# Substitutions in a minibinder against an Imm33 domain-containing immunity protein

The target is an Imm33 domain-containing immunity protein from Bacillota, or possibly one domain of it: MSEFNDFPNTMVITLKEILDGKKPVLYVSHDEEDGMWQFLDGSDELDTDNARIVTLEEILEIDGSLSSLWDLPIGWKAERVNKDTKWVRQENA

The starting design is a 92-residue minibinder: QNYPNVPISPKELEEALERLKEELEKMGINPFIFRPGMSSPVDQALEDVLGYVVENDPGILKRFFEENGLNPEEVKKLLSPRMAFLLDILLR

The target site has a nonpolar stretch on its strands, formed by Met11, Ile13, Met36, Ala51 and Ile53. Around it lie Phe7 and Asn9, the acidic Asp31 and Asp34, the loop from Leu46 to Thr48, and Thr55. The binder meets this surface with a loop (Pro31 to Arg35), helix 2 and helix 5.

All structures here are computational predictions, and every effect is calculated from the modelled interface rather than measured. Each design is compared with the working design, meaning the best so far, which at first is the starting design.

1. I33K puts a positive charge in the binder's loop, where Ile33 rests against the target's Phe7 and Asn9. The substitution is predicted to be tolerated, but with no gain it is not kept. Lys33 finds no stable partner, which suggests that the starting design depends little on the isoleucine's contacts.

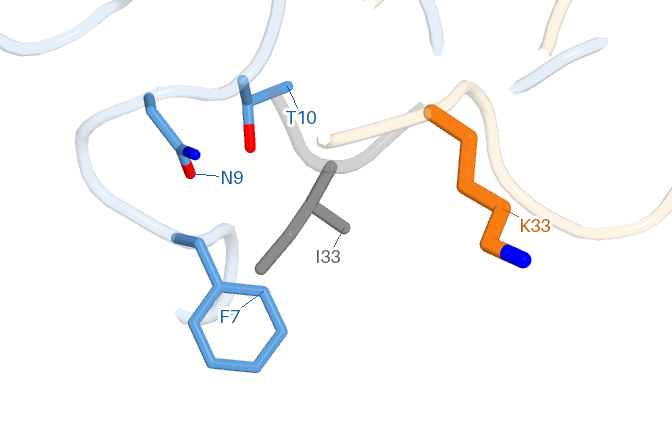
I33K beside target Phe7, Asn9 and Thr10, with the old side chain in gray, the new one in orange and target residues in blue. Only one of the repeated predictions is pictured each time, with dashes for its possible hydrogen bonds; the text goes by what most predictions agree on, which may be fewer bonds.

2. L50W enlarges a helix 2 residue that lies against the target's Met11. Predicted affinity is about the same, and leucine stays. Trp50 reaches the target's Ile53 instead, while the binder's Val54 and Leu90 lose touch with that residue. The large ring seems to trade existing contacts for its own.

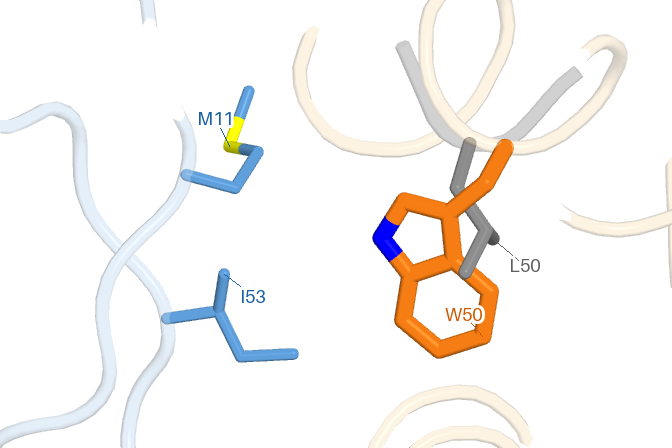
L50W with target Met11 and Ile53.

3. P72E replaces a proline in helix 4 that has no lasting contact with the target. The predicted effect is neutral, so the working design stands. Glu72 also stays clear of the target, which probably explains the result. A salt bridge appears elsewhere, between binder Arg92 and target Asp49, without evident benefit.

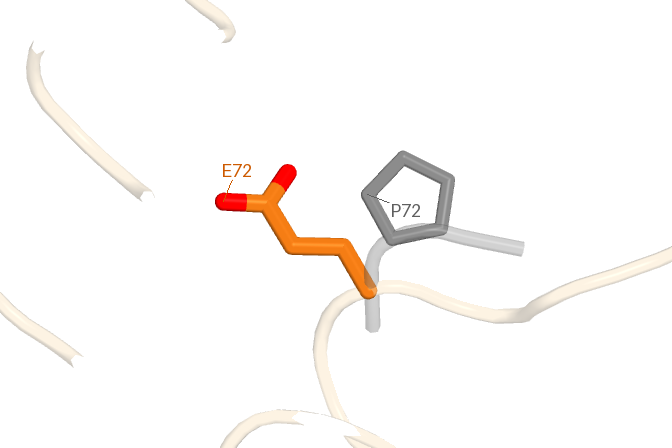
P72E, with no target residue near enough to be drawn.

4. R92K changes the binder's last residue, an arginine that touches the target's Arg52 and so brings like charges together. Affinity is expected to stay level, and the substitution is set aside. Lys92 has no persistent contact with the target. Lost packing may offset relieved repulsion, or the chain end may simply matter little.

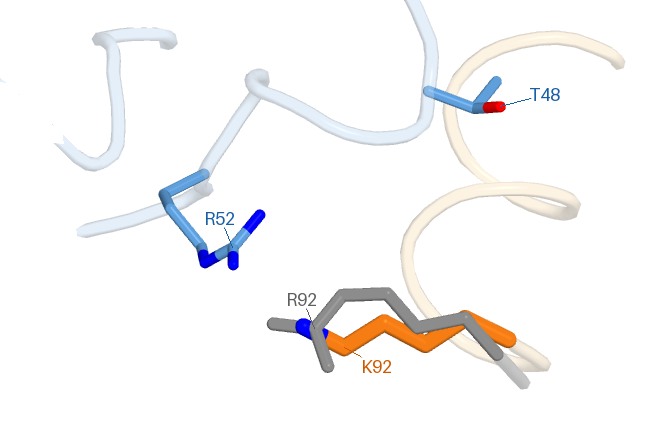
R92K near target Thr48 and Arg52.

5. F32Y adds a hydroxyl to the loop residue Phe32, whose ring sits against the target's Met11 and Thr55. Predicted binding hardly changes, and phenylalanine remains. Tyr32 keeps the contact with Met11 and exchanges Thr55 for Asn9, apparently an even trade.

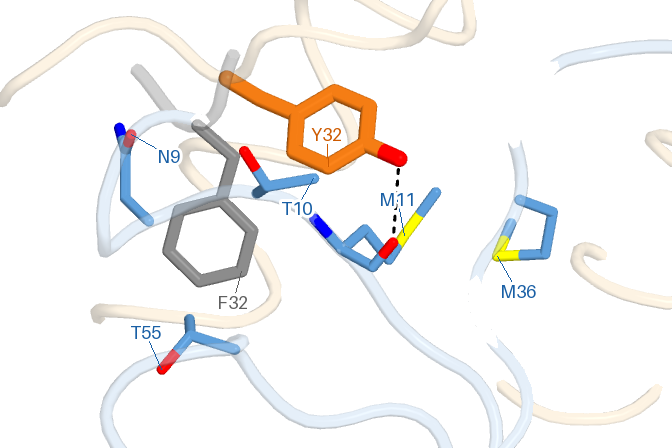
F32Y among target Asn9, Thr10, Met11, Met36 and Thr55.

6. R92E reverses the charge of the terminal arginine that lies against the target's Arg52. It is predicted to be tolerated, without an advantage that would carry it forward. Although glutamate could in principle pair with Arg52, Glu92 settles on no target residue. An opposite charge probably offers little unless the structure holds it near its partner.

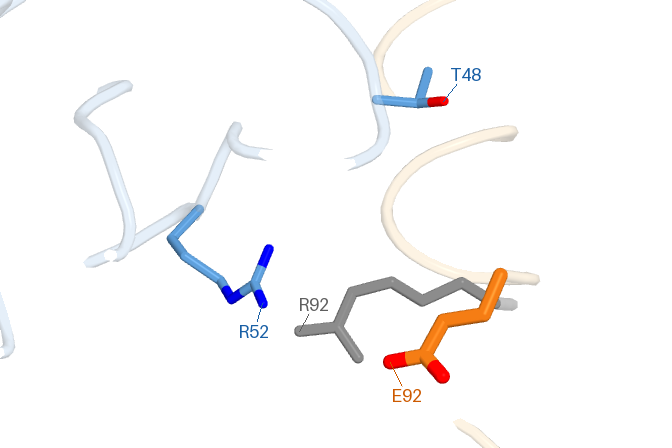
R92E near target Thr48 and Arg52.

7. R82H alters helix 5, where Arg82 forms salt bridges with the target's Asp31 and Asp34 and lies along Ile13 and Met36. The predicted effect is strongly negative, and arginine is retained. The binder can no longer be placed reliably on the target, so the new contacts are unknown. Histidine is shorter and mostly uncharged at neutral pH, and it probably cannot serve the acidic pair.

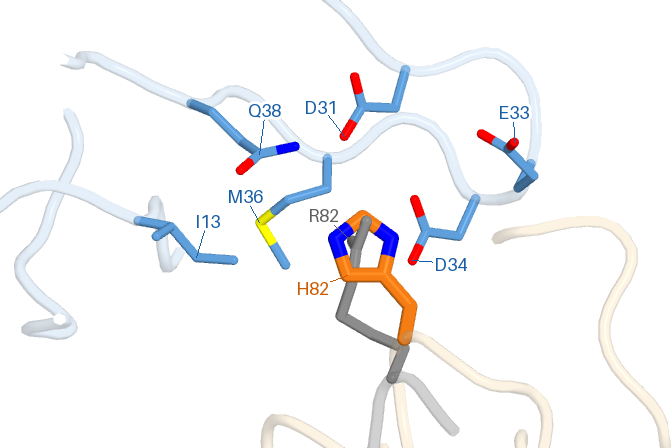
R82H with target Ile13, Asp31, Glu33, Asp34, Met36 and Gln38.

8. F34Y gives a polar tip to a loop phenylalanine that contacts the target's Met11 and Met36. Predicted affinity is essentially unchanged, so Phe34 stays. Tyr34 keeps Met36, touches Asp34 and hydrogen-bonds to it, but leaves Met11. The binder's Phe32 also picks up target Thr10. The new hydrogen bond may only repay the lost packing and the cost of taking polar groups out of water.

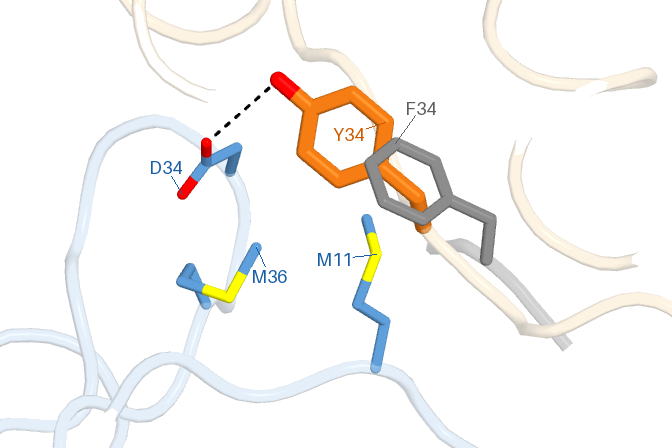
F34Y beside target Met11, Asp34 and Met36.

9. R82K keeps the positive charge of the arginine that bridges the target's Asp31 and Asp34 and touches Ile13 and Met36. It is predicted to diminish binding and is dropped. Again the model offers no trustworthy placement of the binder. Together with the histidine result, this suggests that charge alone is insufficient, and that the site favors arginine's reach and its broad, hydrogen-bonding guanidinium group.

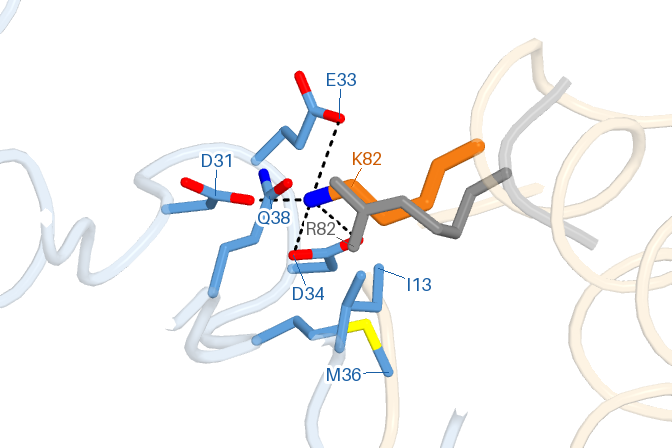
R82K with target Ile13, Asp31, Glu33, Asp34, Met36 and Gln38.

10. I33P constrains the loop backbone where Ile33 meets the target's Phe7 and Asn9. The predicted effect is neutral, and the starting design remains the working design. Pro33 only grazes Phe7. As with lysine, giving up the isoleucine's contacts seems to cost little in this sequence.

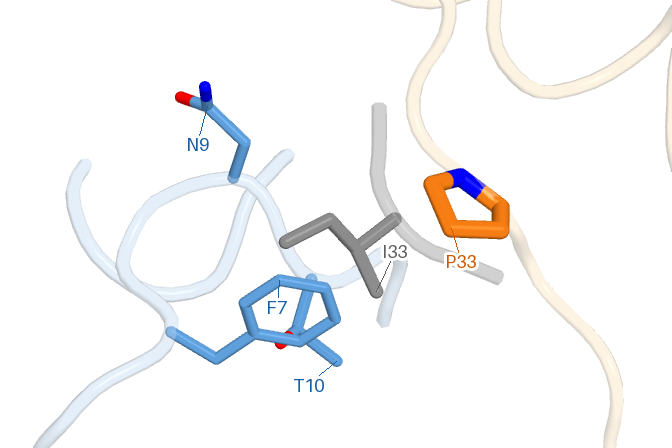
I33P beside target Phe7, Asn9 and Thr10.

11. E47A trims a helix 2 glutamate that just brushes the target's Met11. Predicted affinity is higher, and this becomes the working design. Ala47 makes no regular contact with the target, so its contacts do not explain the gain. Removing a negative charge near a nonpolar patch on an acidic target may help, as may alanine's preference for helices.

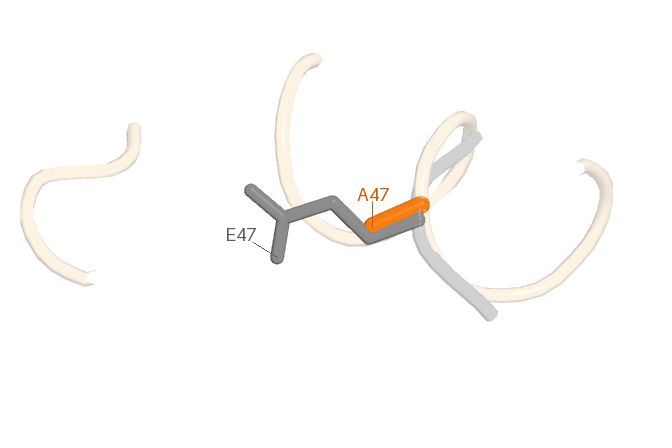
E47A, with no target residue near enough to be drawn.

12. I33K is now made alongside Ala47. In this working design, Ile33 touches the target's Phe7 and Asn9, and its backbone hydrogen-bonds to the backbones of Asn9 and Met11. Here the substitution is predicted to be damaging, and it is discarded. Lys33 keeps Phe7 and the bond to Met11 but loses its hold on Asn9. A more closely paired loop plausibly has more to lose, which would explain why the same substitution is neutral in design 1.

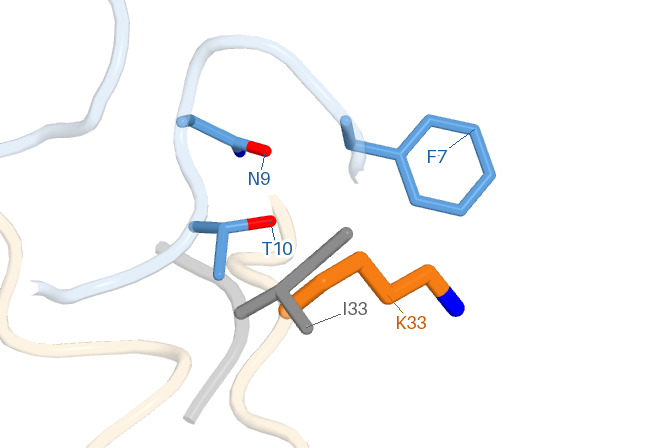
I33K in the Ala47 design, beside target Phe7, Asn9 and Thr10.

13. F32E puts an acid in place of the loop ring that rests on the target's Met11 and Thr55. This is expected to reduce affinity, so the working design is unchanged. In the new pose, Glu32 leaves both residues and touches the target's Phe7. A carboxylate is probably a poor match for the largely nonpolar spot that phenylalanine covers.

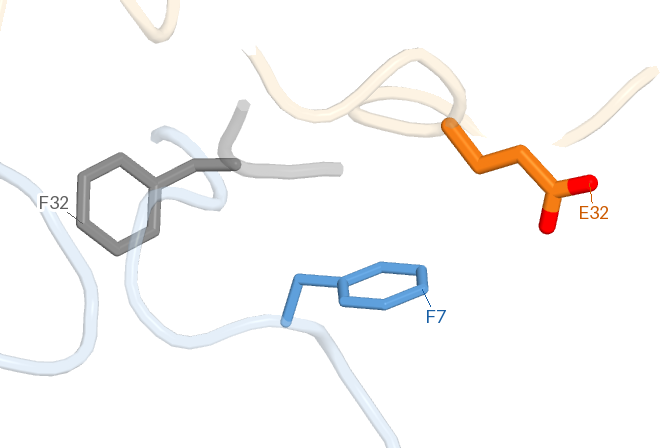
F32E near target Phe7, with the old binder laid onto the new pose.

14. F85H places a smaller, more polar ring in helix 5, where Phe85 lies across the target's Leu46, Asp47, Thr48 and Ala51. Predicted affinity is lower, and Phe85 is kept. His85 only skims target Ile13 and Thr48. The binder's Asp88 and Ile89 also lose Thr48 and Arg82 loses Ile13, although Arg92 gains target Asp49. The phenylalanine therefore appears to help seat the whole helix.

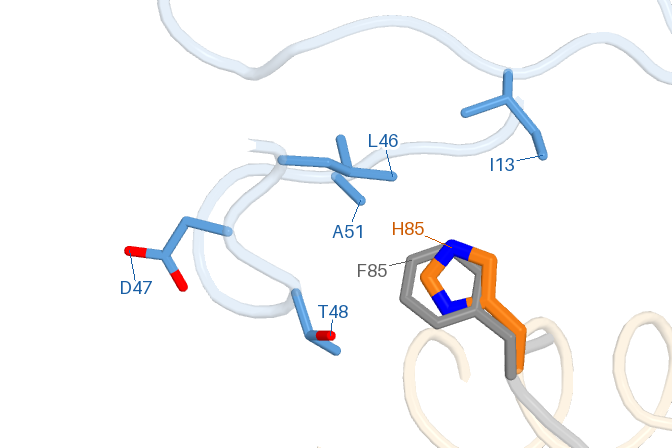
F85H among target Ile13, Leu46, Asp47, Thr48 and Ala51.

15. I33Q introduces a neutral polar side chain where isoleucine contacts the target's Phe7 and Asn9 and pairs with the backbone of Asn9 and Met11. The substitution is predicted to be tolerated, though with no gain Ile33 stays. Gln33 preserves all of those interactions. Set against design 12, this suggests that keeping the loop paired matters more than having a hydrophobic side chain here.

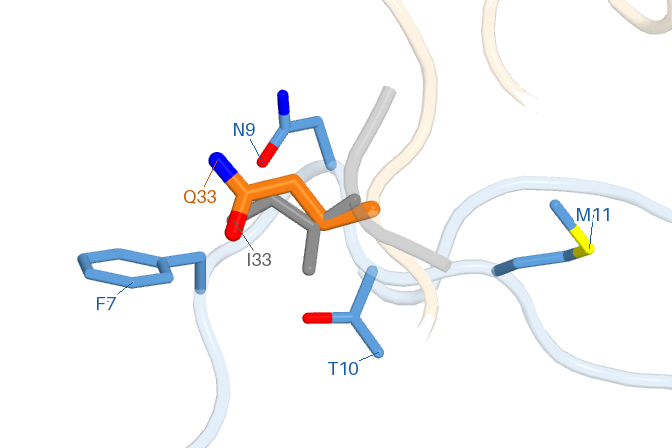
I33Q with target Phe7, Asn9, Thr10 and Met11.

16. F32L swaps the aromatic ring against the target's Met11 and Thr55 for a smaller aliphatic group. It is predicted to boost binding and joins E47A in the working design. Leu32 touches the same residues, while the binder's Phe34 gains a contact with target Asp34. Leucine may cover the spot while letting the neighboring loop settle more favorably.

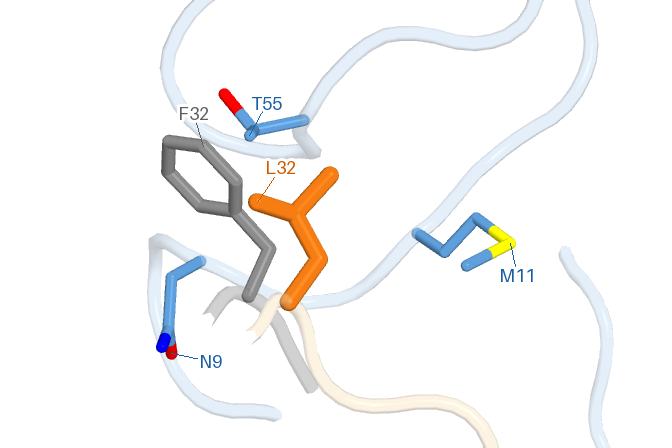
F32L beside target Asn9, Met11 and Thr55.

17. L90V shortens a helix 5 residue that leans on the target's Ile53. The predicted effect is positive, and the substitution is carried forward. Val90 scarcely reaches Ile53, and the binder's Arg92 comes into contact with target Arg52. These contacts give no clear reason for the gain, though less bulk might let the end of the helix sit more comfortably.

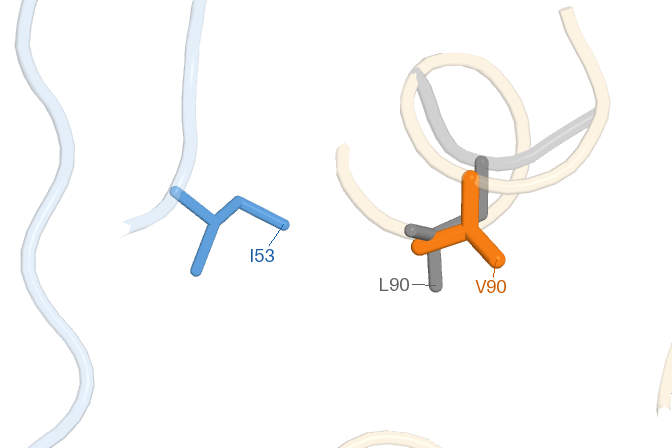
L90V next to target Ile53.

18. L32I replaces the loop leucine on the target's Met11 and Thr55 with its isomer. The change is expected to reduce affinity, so Leu32 remains. Ile32 has the same partners, leaving shape as the likely cause. Isoleucine branches closer to the backbone, which may restrict the loop or fit the surface less well.

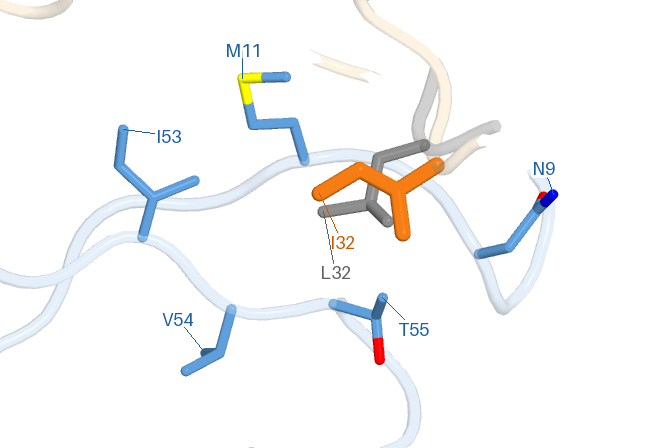
L32I among target Asn9, Met11, Ile53, Val54 and Thr55.

The best design overall is design 17, which carries F32L+E47A+L90V. Its predicted affinity is much higher than that of the starting design, and its interface is modelled with confidence.

Its sequence is: QNYPNVPISPKELEEALERLKEELEKMGINPLIFRPGMSSPVDQALADVLGYVVENDPGILKRFFEENGLNPEEVKKLLSPRMAFLLDIVLR

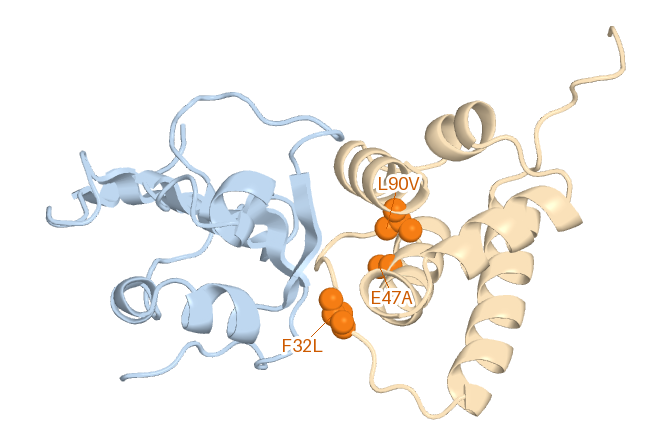
The final complex, with the target in pale blue, the binder in pale orange and the side chains of F32L+E47A+L90V as orange spheres.

Against this target, the predictions favor a binder anchored by helix 5 and the loop around position 32. In the helix, position 82 calls for arginine to meet the target's Asp31 and Asp34, and neither lysine nor histidine replaces it. Position 85 favors phenylalanine over histidine against the target's Leu46 to Thr48 and Ala51. The binder's Leu86 and Ile89 add nonpolar contact with target Ile53, although neither is varied here.

In the loop, the predictions favor leucine at position 32 against the target's Met11 and Thr55. Aromatic rings are workable there, while glutamate and isoleucine are best avoided. Position 33 accepts isoleucine or glutamine, which keep the backbone paired with the target's Asn9 and Met11, whereas lysine is unfavorable once that pairing is present. Position 34 takes phenylalanine or tyrosine against target Met36, at least in the starting design.

At the margins of the interface, the predictions prefer the smaller alanine at position 47 and valine at position 90, even though these make little or no contact with the target. Extra bulk at position 50 and a reversed charge at position 92 bring no predicted benefit.